# Side-chain replacements in a minibinder against a methionine-binding protein

A tyrosine on a strand of the methionine ABC transporter substrate-binding protein from Bacillota marks the site examined here, which also takes in neighbouring loops and a partly hydrophobic helical surface. The binder has 65 residues. All structures and binding outcomes are computed predictions, and none comes from an experiment.

Target sequence: MSFSFYTLKDDEGQLNPALADKQIDANYFQHVPYLESVSKEKGYQFTVAGKIHVEPIGFYSQKIKSKSQLKSGAKIAIPNNPSNEYRSLVLLEANGLIKLKKGLANYQATPADILSNPQKFQFIEVDAAQLTQSLPDVDGAVINTNFVLDAKIDPNSALFRENANSTYANVIVVRKGDENRPEIKKLIAVLQTSAAKKFLLDKYKGAVVPEF

Starting binder sequence: MLYLYASTLSLEMKTNEEDGSFEVYLYDSDGVVLKIVVKDGKAKLYIIDDDGDDEEVEVEVEVDE

Modelled complex:
Amino acid sequence: MSFSFYTLKDDEGQLNPALADKQIDANYFQHVPYLESVSKEKGYQFTVAGKIHVEPIGFYSQKIKSKSQLKSGAKIAIPNNPSNEYRSLVLLEANGLIKLKKGLANYQATPADILSNPQKFQFIEVDAAQLTQSLPDVDGAVINTNFVLDAKIDPNSALFRENANSTYANVIVVRKGDENRPEIKKLIAVLQTSAAKKFLLDKYKGAVVPEF
Amino acid sequence: MLYLYASTLSLEMKTNEEDGSFEVYLYDSDGVVLKIVVKDGKAKLYIIDDDGDDEEVEVEVEVDE
Repeated sequence: MSFSFYTLKDDEGQLNPALADKQIDANYFQHVPYLESVSKEKGYQFTVAGKIHVEPIGFYSQKIKSKSQLKSGAKIAIPNNPSNEYRSLVLLEANGLIKLKKGLANYQATPADILSNPQKFQFIEVDAAQLTQSLPDVDGAVINTNFVLDAKIDPNSALFRENANSTYANVIVVRKGDENRPEIKKLIAVLQTSAAKKFLLDKYKGAVVPEF
Repeated sequence: MLYLYASTLSLEMKTNEEDGSFEVYLYDSDGVVLKIVVKDGKAKLYIIDDDGDDEEVEVEVEVDE
């Protein structure tokens, strides 16, 4: 029996439909909050076969070199999709720039949920794939690491990044019941090795962090 | 509403049903960065550099037991 994946470069929007339609046996492109949200919306019967890595989201700027240089009224671009917008606002709160309302549902917040914005930052909600292109037009942007790498921006140039956090781990996803298939178990066993862990740490130096 | 996802890595697995061996390829936007070959119950990792040259790292993993 052949085992197949679909590569991320072709059409990421089709990876969950392809899994549901049994066109592929697994996918690896999404973090857990994304999977939970899309599964609730679409009714997918999927499960996580293994956690592989997290990519800490970061704040980038072409205009300043530290968060202390953010002026009153600074323009800050953030992703406009629910899970990464929430994630971005949490990053800003963790760095002392804003305070969010308590009791927010996981993976959902907008600037309207900010309780305290003492520097009166202007938040600009932008499609995640366009955030790197917005850098010349804003004082800073919160950008997912994969888009930073795609734009050939050094991810270590981030003024600050979130701590490694298994909540946003990227995972191998299968249809429910398939997590116990021998082929899936073998895949997880070879990926979750100390050698693979060392490779990821050495290659990506904190931009891609193993979660095994 | 479109949920955008963000992952630097992608993965491909190729199997040979004749002998049960398989290969796992890990990619980033620049191409293959890690190749894992599993044959006869043993795994070998090949770290691929920017020139496409590899460095073999042998790993003991029991994948058939």

In the starting model, binder L9 and L11 lie against this tyrosine, target Y28, while binder strands cover target L187, V190 and F199. Each design applies replacements to the current lead, initially the starting binder, and is compared with it.

## L9→H and D28→Y

The predicted outcome for L9→H with D28→Y is a loss. In the lead, binder loop residue L9 rests against target Y28, H53, Y204 and V208, and binder strand residue D28 hydrogen-bonds to target K9 and Y204. The variant cannot be placed reliably, so neither replacement can be singled out.

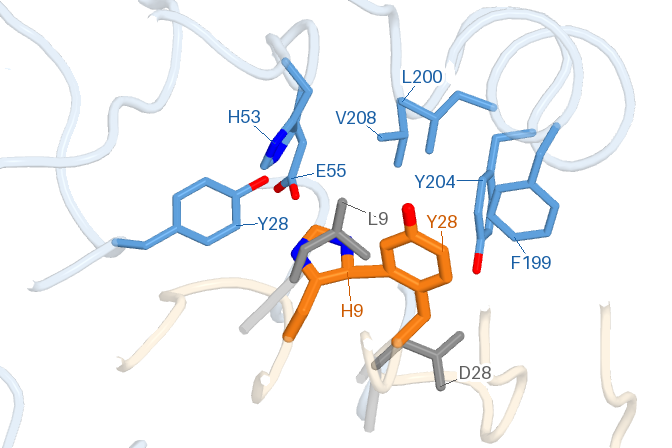
L9→H and D28→Y near target Y28, H53 and Y204, with old side chains gray, new ones orange and target residues blue. Dashes in these pictures mark polar contacts in a single prediction; the text counts only contacts that most of the models share.

## L9→E and V33→A

In silico, L9→E with V33→A should lower affinity sharply. No dependable pose emerges. A carboxylate plausibly suits the largely aromatic surroundings of binder L9 poorly, but shortening binder V33 could also cost its contact with target F199.

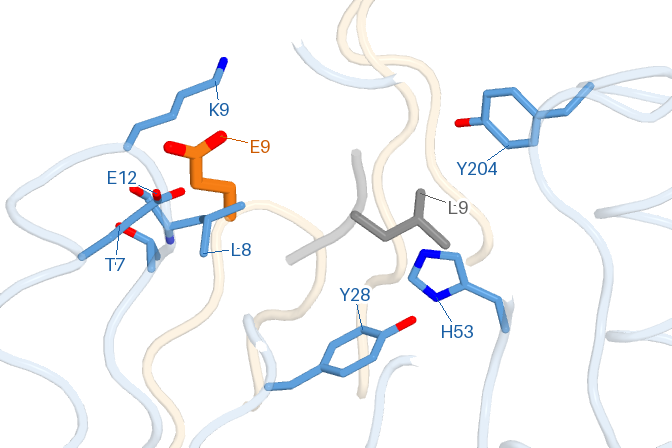
L9→E, laid onto the earlier pose, near target Y28, H53 and Y204.

## M13→V

Modelling places M13→V above the current lead, and it is carried forward. This first-strand position exchanges contacts with target F3 and L187 for one with F5, and binder L11 gains a backbone hydrogen bond to target T7. Valine favors strand geometry, which may help this segment settle against the target.

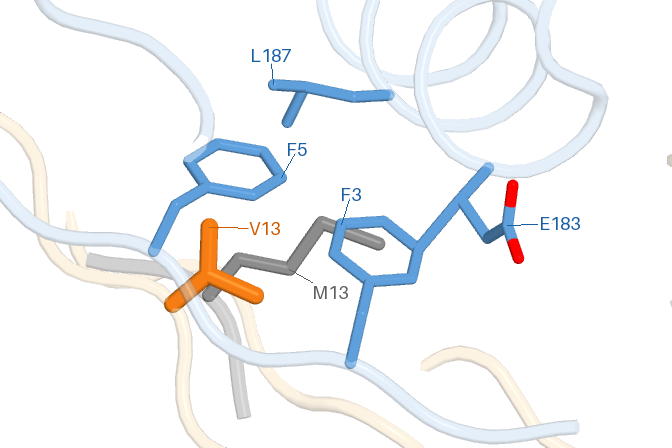
M13→V beside target F3, F5 and L187.

## L11→Y and V59→Q

Introducing L11→Y with V59→Q gives much looser predicted binding. Binder L11 sits against target Y28 and L191, whereas V59, in a loop, only grazes target A195. Crowding by the tyrosine is a reasonable suspicion, but the variant has no reliable pose to confirm it.

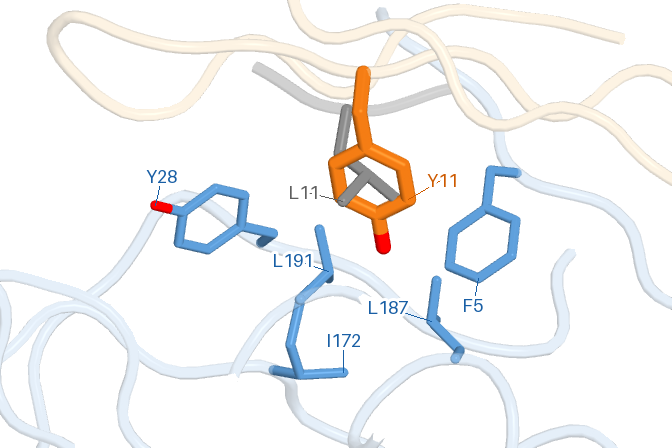
L11→Y near target Y28, L187 and L191.

## E12→D and Y27→Q

The computed outcome for E12→D with Y27→Q is a wash, and the lead stands. Either acid at binder position 12 only brushes target F5. On the second strand, glutamine gives up the tyrosine's contact with target K9, which appears dispensable in this pose.

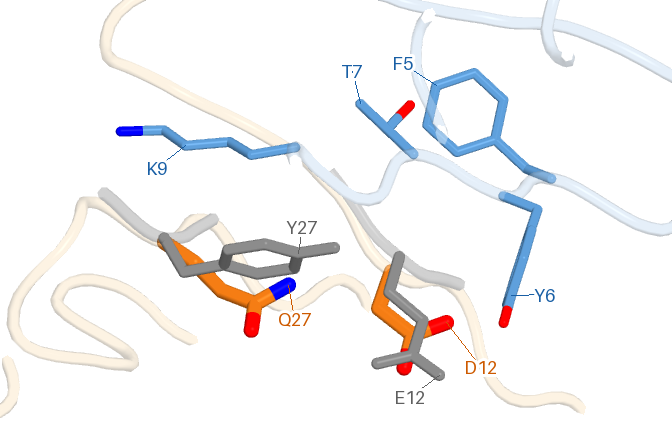
E12→D and Y27→Q near target F5, Y6 and K9.

## M1→S, S7→T and S10→D

In silico, M1→S, S7→T and S10→D together should leave affinity about the same, and they are not kept. Binder position 1 has no lasting contact either way, and loop position 7 stays loosely against target F29 and E55. The new aspartate approaches the like-charged target D10, without an evident net penalty.

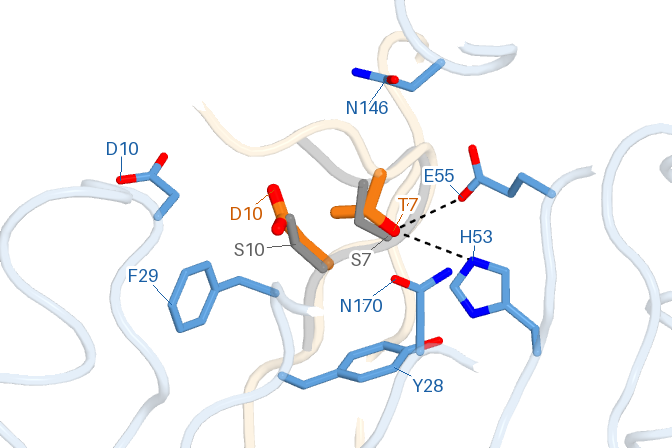
S7→T and S10→D near target D10, F29 and E55.

## L4→R, A6→G and V24→T

Modelling puts L4→R, A6→G and V24→T level with the current lead, which remains in place. Binder loop position 4 still skims target E12, glycine loses the alanine's contact with target F147, and threonine, shaped like valine, stays against target L187. New hydrogen bonds to target F29 and F3 may offset the losses.

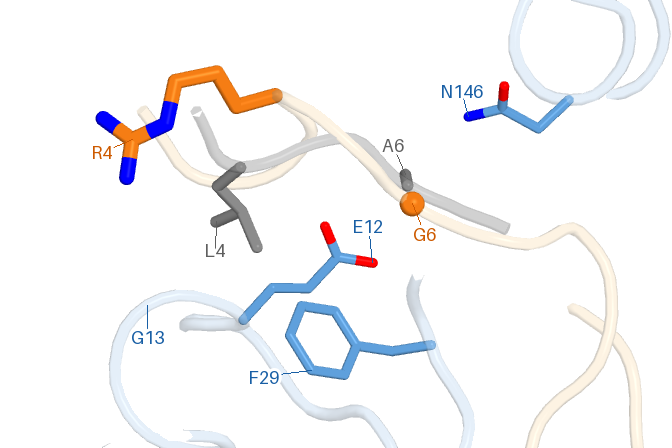
L4→R and A6→G near target E12, F29 and N146, with the old binder laid onto the new pose.

## D28→M

With D28→M, predicted binding becomes much looser. Methionine lies against target F199 and Y204 but cannot reproduce the aspartate's hydrogen bond to Y204. The pose shifts, and the salt bridge from binder D30 to target K152 disappears. This single replacement suggests that the polar contact helps position the binder in a way added hydrophobic contact does not.

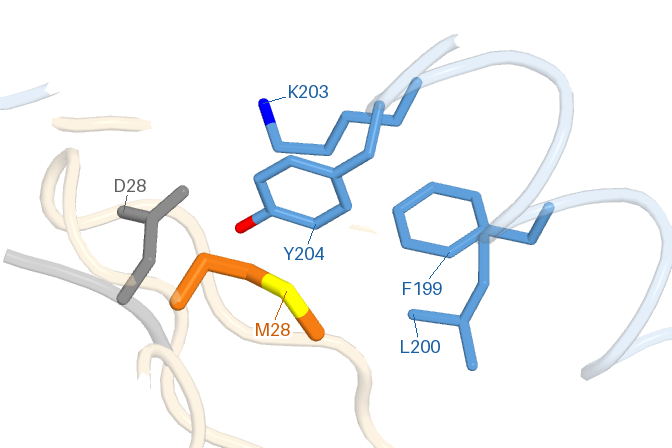
D28→M beside target F199 and Y204.

## L4→Q and S29→F

The predicted outcome for L4→Q with S29→F is a gain, and both join the lead. Binder Q4 makes only slight contact with target E12. At binder loop position 29, a hydrogen bond to target D150 gives way to a ring lying against N146 and D150, while binder V33 gains contact with target K203. The ring may bury more surface, although its contribution is not isolated.

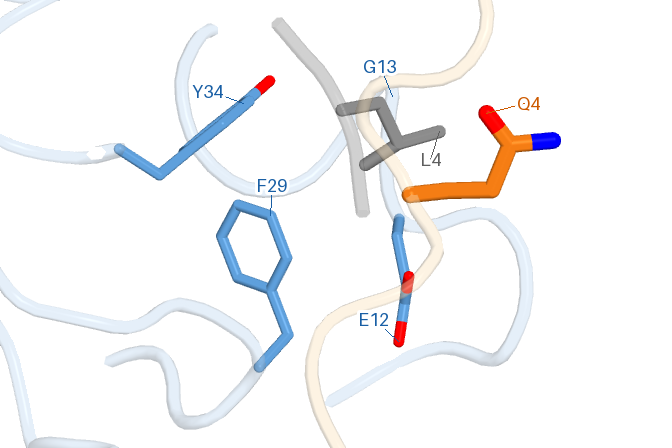
L4→Q near target E12, G13 and Y34.

## Y5→G, L11→M and E12→A

In silico, Y5→G, L11→M and E12→A should together raise affinity, and all are retained. The pose shifts. Binder G5 gives up the tyrosine's contacts with target E12, A129 and F147 and forms a backbone hydrogen bond to N146. Binder A12 meets target L8 and I24, and M11 stays against target Y28 and L187. Binder M11 and V13 now make backbone-to-backbone hydrogen bonds with target Y28 and D25, respectively, suggesting that the replacements collectively let the two strands pair.

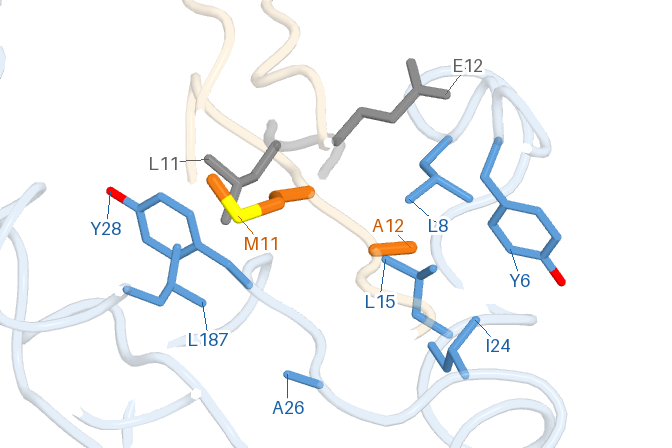
L11→M and E12→A near target L8, I24, Y28 and L187.

## L2→K and F22→L

Modelling ranks L2→K with F22→L above the current lead, which adopts both. Binder K2 brushes target N81, where leucine had no stable contact. On the second strand, binder L22 keeps contact with target E183 but loses L187, and elsewhere binder L9 gains target L200. These modest changes do not clearly explain the result.

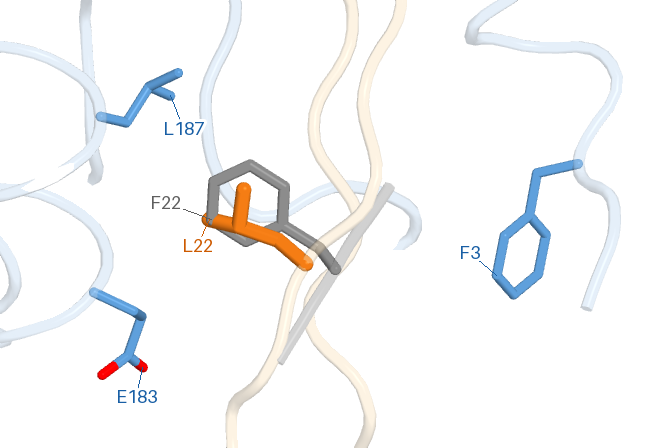
F22→L near target F3, E183 and L187.

## Q4→A and L45→F

Introducing Q4→A with L45→F gives far looser predicted binding. In the lead, binder Q4 now lies against target Y34 and N81 and hydrogen-bonds to S83 and N84; alanine loses all of this. On the fourth strand, phenylalanine leaves target V190 for A195 while keeping A196. Binder M11 also loses its backbone pairing with target Y28, and either replacement could be responsible.

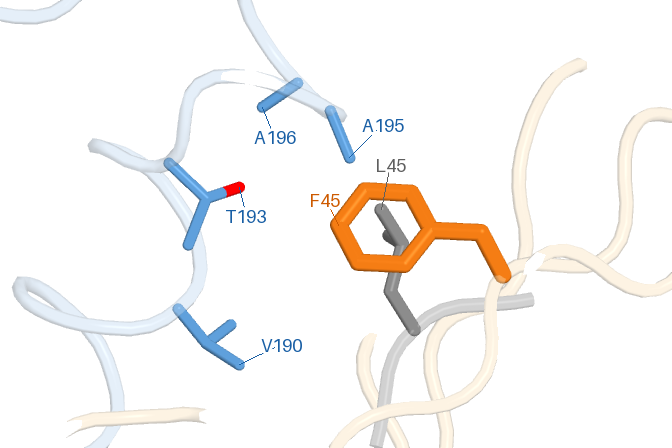
L45→F near target V190, A195 and A196.

## L26→F, V33→Y and A43→L

The computed outcome for L26→F, V33→Y and A43→L is a large loss. Binder F26 adds contact with target L191, and L43 settles against V190, but Y33 loses the valine's hold on F199 and K203. Binder L9 also parts from target H53, L200 and Y204. Enlarging these strand residues together probably disturbs the fit.

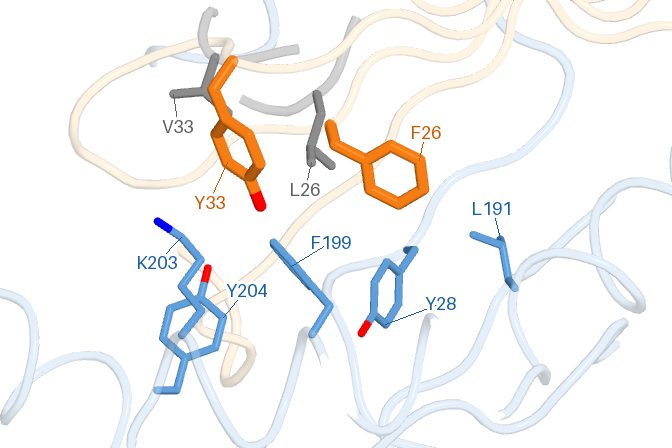
L26→F and V33→Y near target Y28, L191 and F199, with the old binder laid onto the new pose.

## Q4→N

In silico, Q4→N should not appreciably alter affinity, and glutamine stays. The shorter amide loses the hydrogen bonds to target S83 and N84 and only grazes nearby residues, including N81 and F147. Those bonds therefore seem to matter little, which hints, without proving, that F45 caused the loss seen with Q4→A and L45→F.

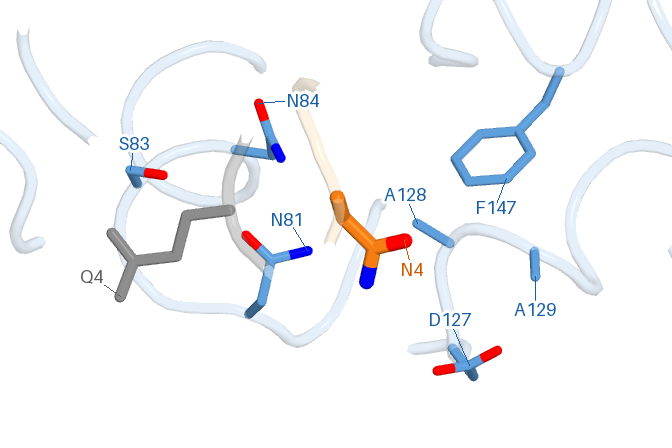
Q4→N near target N81, S83, N84 and F147.

## L9→Y and L45→A

Modelling places L9→Y with L45→A below the current lead. Binder Y9 keeps target Y28, L200 and Y204 but trades H53 for V208. Binder A45 loses target A196 and scarcely reaches V190. A poorer fit at position 9, a gap at position 45, or both could account for the decline.

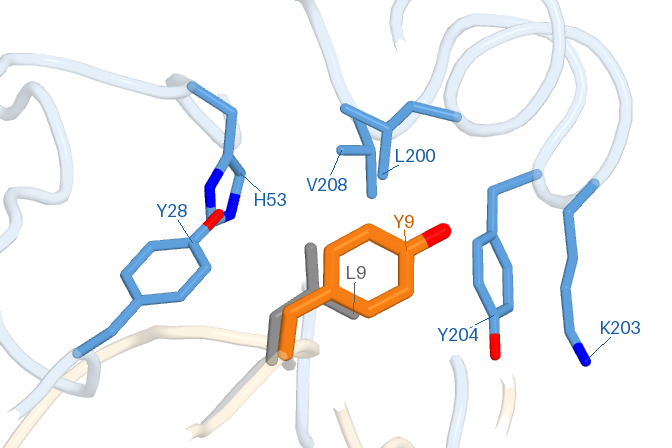
L9→Y among target Y28, H53, L200 and Y204.

## The best design and what the target favors

The best design is the lead established by L2→K and F22→L, which also carries L4→Q, Y5→G, L11→M, E12→A, M13→V and S29→F. It is predicted to bind far better than the starting binder, with a confidently modelled interface.

Final binder sequence: MKYQGASTLSMAVKTNEEDGSLEVYLYDFDGVVLKIVVKDGKAKLYIIDDDGDDEEVEVEVEVDE

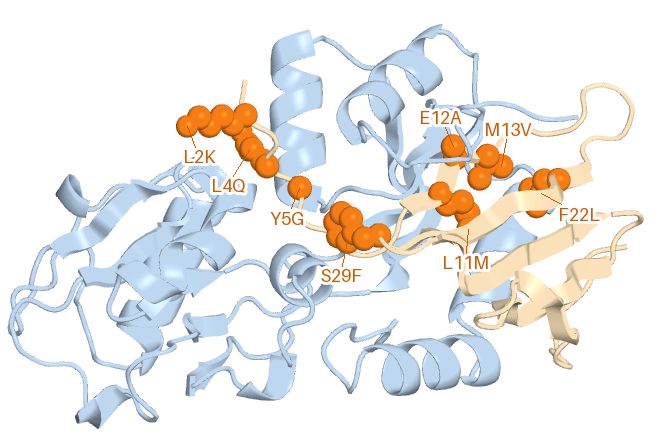
The final complex, with the target pale blue, the binder pale orange and side chains that differ from the start as orange spheres.

The predictions favor a binder strand paired with target D25 to Y28, with methionine at binder position 11, alanine at 12 and valine at 13. Just before it, binder T8 hydrogen-bonds to target E55, and L9 sits among target Y28, H53, L200 and Y204. Every design replacing that leucine fares worse, although each carries a second replacement.

Against the target's helices, the models favor moderate aliphatic side chains: binder V33 on target F199, and L45 on V190 and A196. Nearby, they favor aspartate at binder position 28 to hydrogen-bond with target Y204, and accommodate phenylalanine at 29 against target N146 and D150. Binder position 4 accepts either amide.

The clearest change to avoid is trading the hydrogen bond of binder D28 for hydrophobic bulk. Combined replacements also argue, less directly, against polar or charged residues at binder position 9, aromatic rings at 9, 11, 26, 33 or 45, and alanine at 33 or 45.